# A minibinder for PO24, one change at a time

The target was the PO24 protein from Nephila pilipes.

Target sequence: MVLTKKSGEVFVIDFTVAFEDRLTSFANARQGKIDKYLPIVEHLRREGKVAHVDAIVVGSLGSWDPSNDAALAQMGVSKKYAKLMRKLICLDTIRWSRDIYIQHLTDKKQY

Starting binder: QRIELVLDPAESPEERARQFRRLIEVFARAARGRRDGRLSLAQRIALLIAYADLPGFKDSDIDVVRAYFERN

Predicted complex (target, then binder):
Amino acid sequence: MVLTKKSGEVFVIDFTVAFEDRLTSFANARQGKIDKYLPIVEHLRREGKVAHVDAIVVGSLGSWDPSNDAALAQMGVSKKYAKLMRKLICLDTIRWSRDIYIQHLTDKKQY
Amino acid sequence: QRIELVLDPAESPEERARQFRRLIEVFARAARGRRDGRLSLAQRIALLIAYADLPGFKDSDIDVVRAYFERN
């Protein structure tokens, strides 16, 4: 997602789900998205724009990466709204993971 | 995905609710071609972020977002 604020600041933000199976899984997932989109941000910066790259990372079991709070704050999201966003995003991720699991079982039964 | 939307500051909860529904419509057009016609997880996250960037956003606007997501 590319968000351009009225100030002219640009935020390149992506979202990803990582498994809660290793201590570094969230940081690796975040860095992977940063690396993927960094060339776009570097291009914007060479054009004289203030540009940022980050990601929102959540666990497939509904864990919230604490580093997400800094990303939301940098975009100007209030603490109160960020608290609601965390709740909604984590619940959506749990439902999404459940739906993928059910889809997998259903597809196997169709064979 | 690029989302460009310019909305005036809302003067009432009802106007903010209309702005939120318009924003959902914009993202739903971007979701065209999905099997169920619903927003993806990534699109729902983008909607939350884009809603927070609307001019004149206030804490009272939080109820609009909560009501939408509770229906799903």

All structures here were modelled, and every effect on binding was predicted from those models rather than measured.

## F to A at position 57

We began in a binder loop, where F57 rested against the target's Y81. Changing it to alanine left predicted affinity about the same, so the starting design remained the incumbent. A57 made no lasting contact, but the binder's Y51 and A52 picked up the target's Y81 and V77, respectively, perhaps compensating for the missing ring.

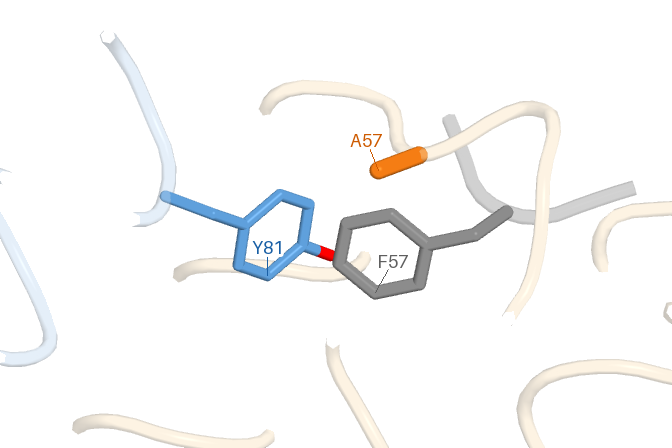
F to A at position 57 beside the target's Y81, with the old side chain gray, the new one orange and the target blue. These views use one predicted model apiece and draw its polar contacts as dashes; the text goes by what most predictions agree on, which may be fewer bonds.

## D to A at position 53

On the binder's second helix, D53 touched the target's L3 and formed a salt bridge with its K5. With alanine here, predicted affinity increased, and the mutant became the incumbent. A53 only grazed L3, while the binder's L5 gained contact with that residue and A52 with the target's V77. The added nonpolar packing may have outweighed the salt bridge.

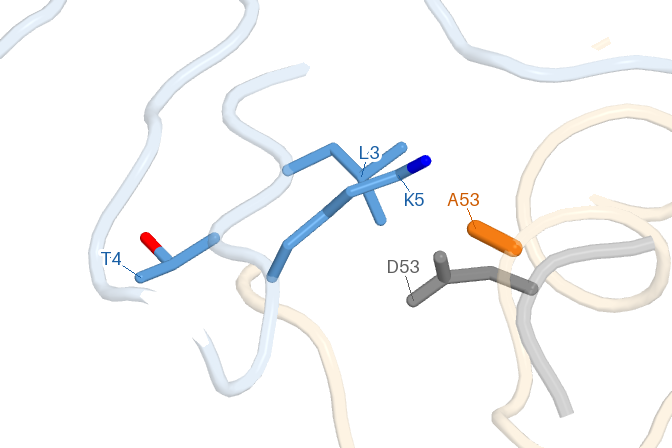
D to A at position 53, with the target's L3, T4 and K5.

## F to D at position 69

Over on the third helix, the binder's F69 lay against the target's L88. A change to aspartate was expected to hurt and was not kept. D69 had no stable partner, and the binder's L48 lost its packing against the target's M85 and I89. A short, charged side chain was probably a poor cover for leucine.

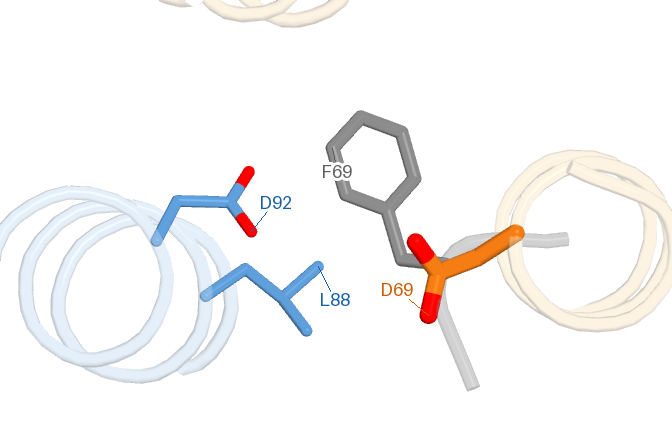
F to D at position 69, with the target's L88 and D92.

## F to V at position 69

What about valine in place of that same ring against the target's L88? This mutant was also expected to be a weaker binder than the incumbent. V69 still reached L88, but contacts elsewhere slipped, including the binder's V65 with the target's L84. Taken together, the two mutants suggested that size mattered here as well as hydrophobicity.

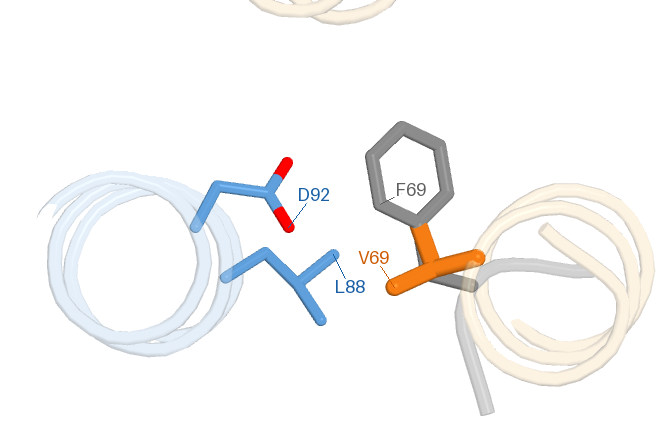
F to V at position 69, with the target's L88 and D92.

## I to R at position 45

Back on the second helix, the binder's I45 sat against the target's F15 and I89. Arginine in its place was predicted to be severely damaging, so isoleucine stayed. The mutant could not be placed reliably on the target, leaving no contacts to interpret. A likely cause was the cost of burying a charge among nonpolar side chains.

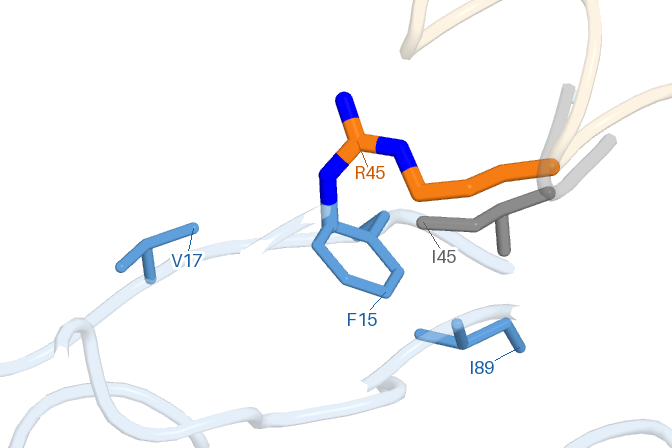
I to R at position 45, with the target's F15, V17 and I89.

## A to L at position 46

One residue along, the binder's A46 touched the target's M1. Enlarging it to leucine was predicted to be tolerated, with no clear gain, and the incumbent stood. L46 reached the target's M1 and D14, and the binder's L5 and A50 also met M1. Lost packing at the target's D92 and L84 may have cancelled those additions.

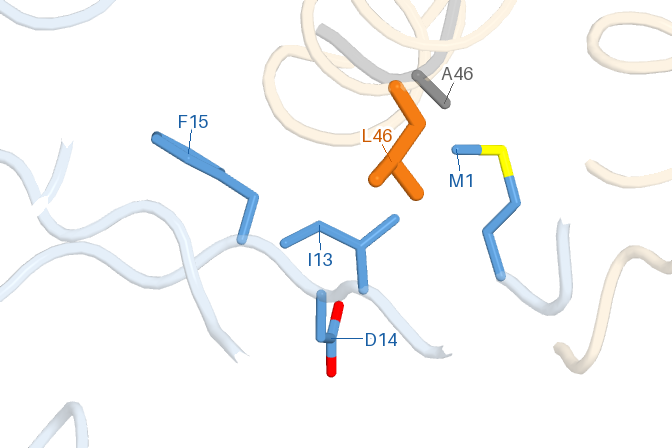
A to L at position 46, with the target's M1, I13, D14 and F15.

## V to F at position 65

The next mutant put phenylalanine in place of V65, a third-helix residue that contacted the target's Y81 and L84. Predicted affinity decreased, and the change was dropped. F65 met the target's L88 instead. Although the binder's D59 gained a salt bridge to the target's K80, its L48 lost a backbone hydrogen bond to Y81. The larger ring may have shifted how the helices sat.

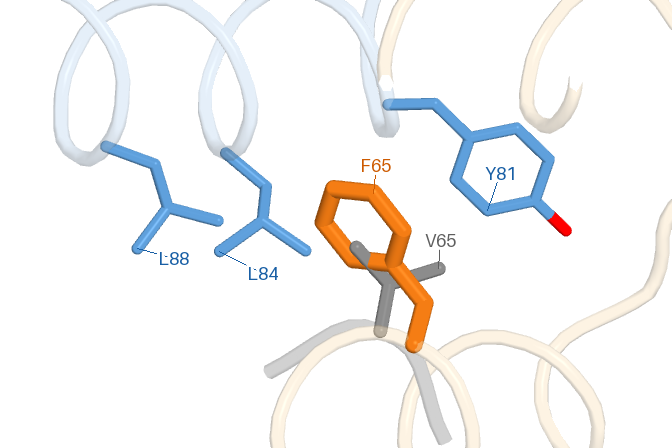
V to F at position 65, with the target's Y81, L84 and L88.

## I to K at position 49

The binder's I49, on the second helix, nestled against the target's M1 and M75. With lysine there, the mutant was expected to be a far weaker binder and was set aside. No trustworthy bound arrangement emerged. Methionines offer little to stabilize a charge, which plausibly made lysine a poor fit.

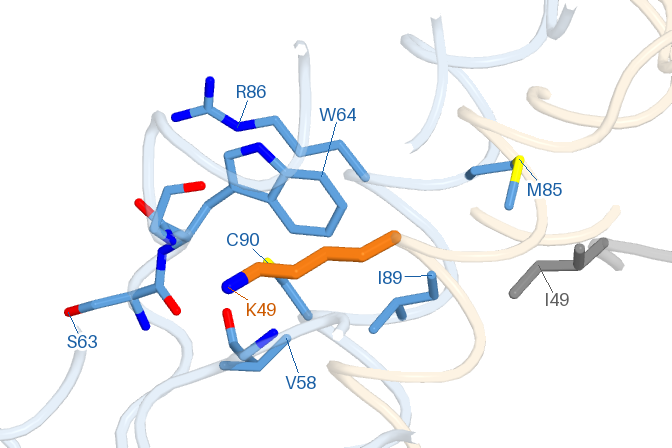
I to K at position 49, with the mutant laid onto the earlier design's pose and target residues including W64, M85, R86 and I89.

## F to S at position 57

We then returned to the binder's loop residue F57, the neighbour of the target's Y81, this time with serine. Predicted affinity was essentially unchanged, and the incumbent held. S57 found no consistent partner. The binder's L7 gained a backbone hydrogen bond with the target's K6, while L48 lost its bond to Y81. As with alanine, the ring appeared dispensable.

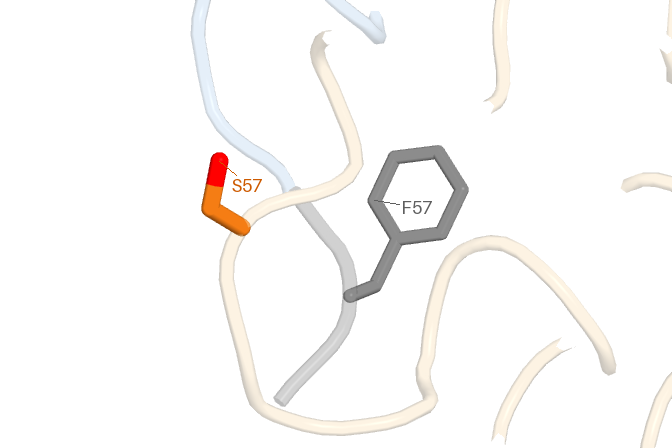
F to S at position 57, with the old binder laid onto the new pose and no target residue close enough to draw.

## A to R at position 31

A31 sat in a binder loop, without any persistent contact with the target. Changing it to arginine was predicted to be advantageous, and this mutant, which also carried A53, became the incumbent. R31 did not engage the target either, so the contacts offered no explanation.

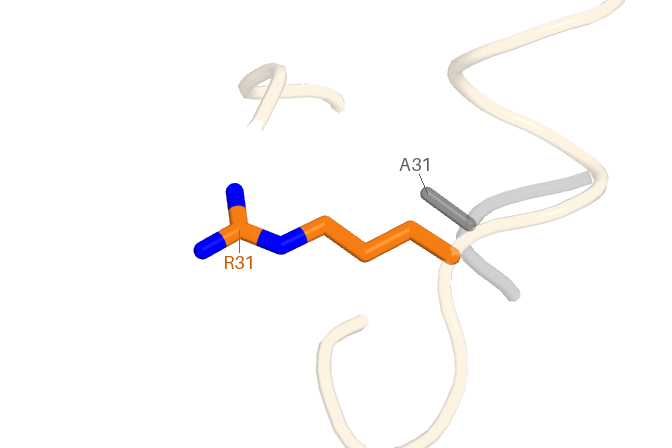
A to R at position 31, with no target residue close enough to draw.

## L to M at position 48

In the incumbent's second helix, L48 lay against the target's M85, L88 and I89 and made a backbone hydrogen bond to its Y81. Methionine was expected neither to help nor to hurt, so leucine stayed. M48 preserved all those interactions, presumably because a flexible, nonpolar side chain of similar size could fill the same space.

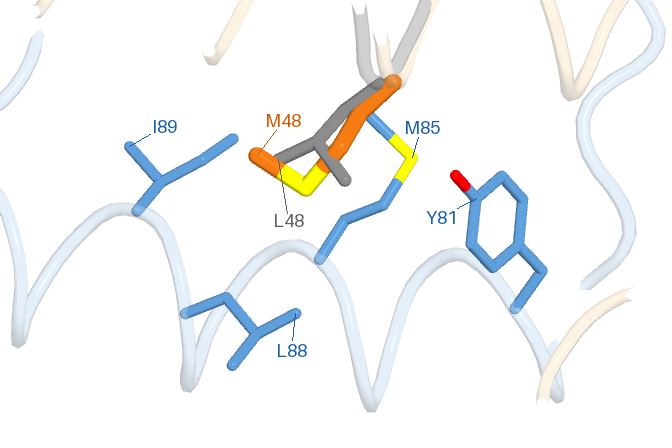
L to M at position 48, with the target's Y81, M85, L88 and I89.

## P to Y at position 9

Near the binder's N terminus, the loop residue P9 leaned on the target's K6. A change to tyrosine was expected to hurt and was not carried forward. Y9 lost that contact, although the binder's I62 gained one with the target's L84. Proline restricts the backbone, and it may have held this loop in a useful shape.

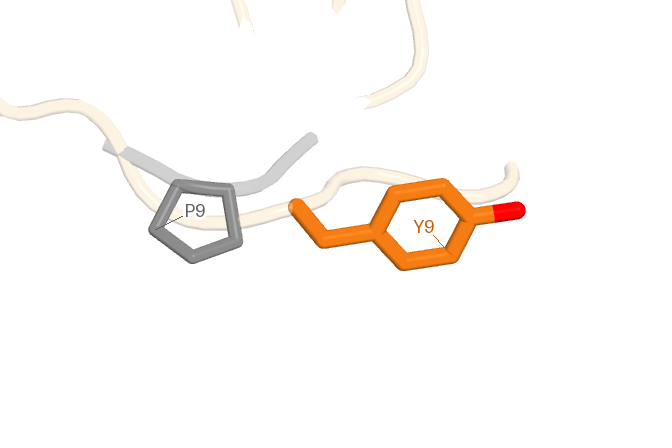
P to Y at position 9, with the old binder laid onto the new pose and no target residue near enough to show.

## R to P at position 44

The binder's R44, in the second helix, both touched the target's D92 and formed a salt bridge with it. When it became proline, predicted affinity decreased sharply, and the incumbent stayed. The modelling gave no dependable pose. Proline removes the charge and also tends to disrupt helices, and this mutant could not separate those possible causes.

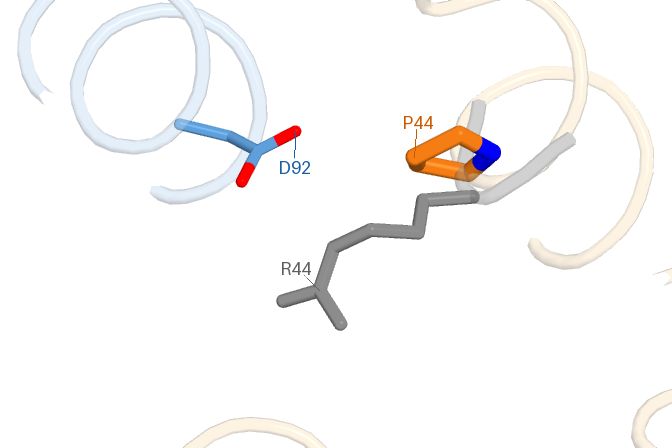
R to P at position 44, with the target's D92.

## Y to F at position 51

Further along that helix, the binder's Y51 only brushed the target's Y81. Phenylalanine, which differs just by lacking the hydroxyl, was predicted to be damaging, and tyrosine was retained. F51 brushed Y81 in the same way, so the contacts did not account for the loss.

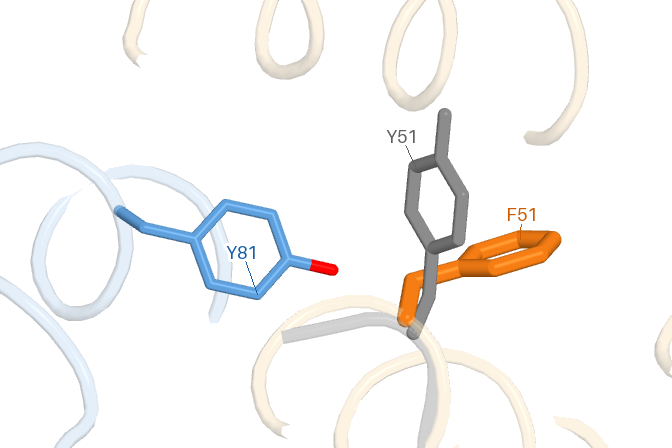
Y to F at position 51, with the target's Y81.

## A to G at position 52

Next door, the binder's A52 pressed against the target's V77 and Y81. With glycine in its place, predicted affinity increased greatly, and the mutant took over as the incumbent.

G52 itself only skimmed the target's G76, V77 and Y81. Elsewhere, however, the binder's A53 gained a backbone hydrogen bond to the target's K5, L7 gained one with the target's K6, and I49 reached the target's I13. Glycine usually costs a helix some stability, but removing a methyl group here may have let the two proteins settle closer together.

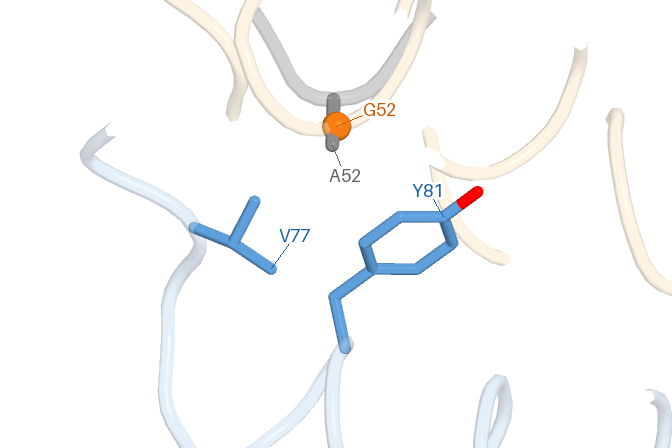
A to G at position 52, with the target's V77 and Y81.

## I to M at position 45

The binder's I45 still sat against the target's F15 and I89, and this time it became methionine. The mutant was expected to be a weaker binder and was not kept. M45 had the same partners, so the contacts alone did not explain the result. Isoleucine's compact, branched shape may have suited the site better than the longer, more flexible methionine or arginine.

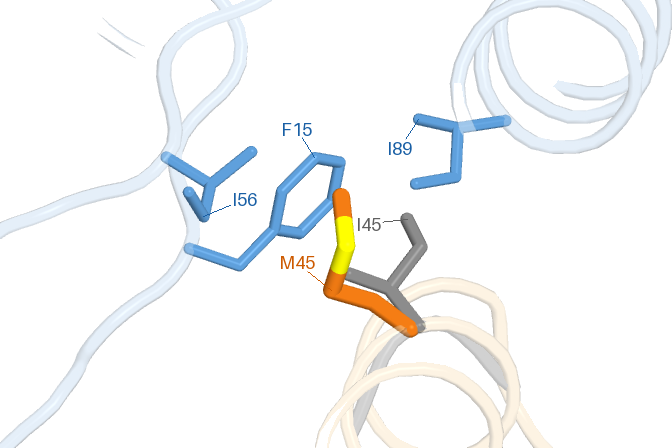
I to M at position 45, with the target's F15, I56 and I89.

## F to I at position 27

On the binder's first helix, F27 touched the target's M1. A change to isoleucine was expected to help, making this mutant the incumbent. I27 had no sustained contact with the target, but I3, on the binder's strand, now met M1. Removing the bulky ring possibly made room for that pairing.

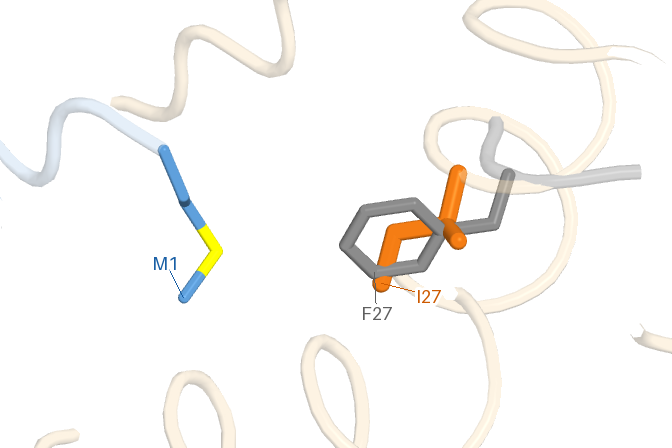
F to I at position 27, with the target's M1.

## L to G at position 7

On the binder's strand, L7 lay against the target's L3 and shared backbone hydrogen bonds with its T4 and K6. With glycine there, predicted affinity decreased, and the incumbent stood. G7 made only glancing contact with K6. The binder's D8 gained a salt bridge to that lysine, but L5 lost its backbone bond with the target's V2, and the second helix lost packing against the target's M1 and I13. Glycine probably loosened the strand, both by adding flexibility and by removing a nonpolar anchor.

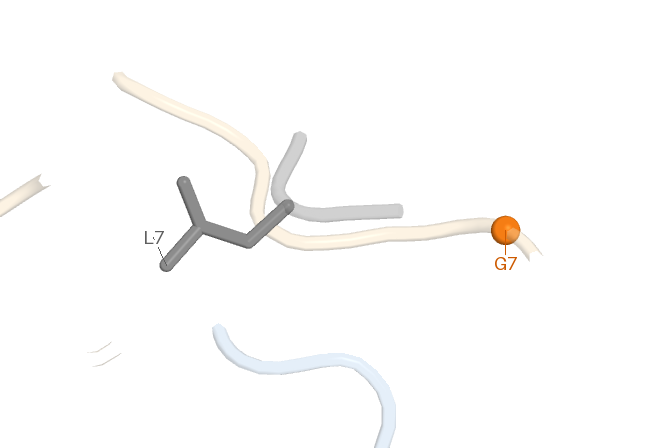
L to G at position 7, with the old binder laid onto the new pose and no target residue near enough to show.

## The changes carried forward

The best design combined D to A at position 53, A to R at position 31, A to G at position 52 and F to I at position 27. It was expected to be a far stronger binder than the starting design, and its interface was modelled with confidence.

Best binder: QRIELVLDPAESPEERARQFRRLIEVIARARRGRRDGRLSLAQRIALLIAYGALPGFKDSDIDVVRAYFERN

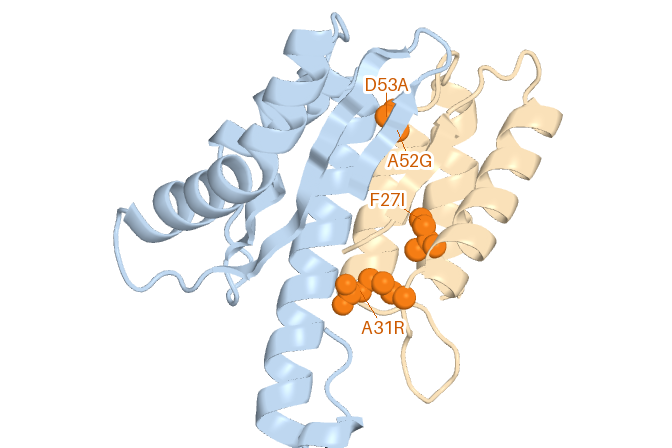
The whole final complex, with the target pale blue, the binder pale orange and the side chains that differ from the start as orange spheres.

## What this target wanted from a binder

So what did the predictions favor? At the centre was a nonpolar face on the binder's second helix. L41 covered the target's F15 and W96, I45 its F15 and I89, L48 its M85, L88 and I89, and I49 its M1, I13 and M75. Methionine was tolerated at position 48, whereas position 45 preferred isoleucine. Alongside that face, the binder's R44 paired with the target's D92. Further down the helix, small residues were favored, glycine at 52 and alanine at 53, next to tyrosine at 51.

Two flanks supported this centre. The binder's strand paired its backbone, through I3, L5 and L7, with the target's V2, T4 and K6, and the models preferred to keep leucine at 7 and proline at 9. The third helix covered the target's K80, Y81, L84 and L88, faring best with a compact valine at 65 and a large ring at 69. Binder position 57 was permissive, while isoleucine at 27 and arginine at 31 were favored without lasting contacts of their own.

Above all, the predictions argued against a positive charge at binder position 45 or 49 and against proline at 44. They also cautioned against judging a residue by its own contacts: the largest predicted gain came from trimming a side chain, with the new interactions appearing elsewhere.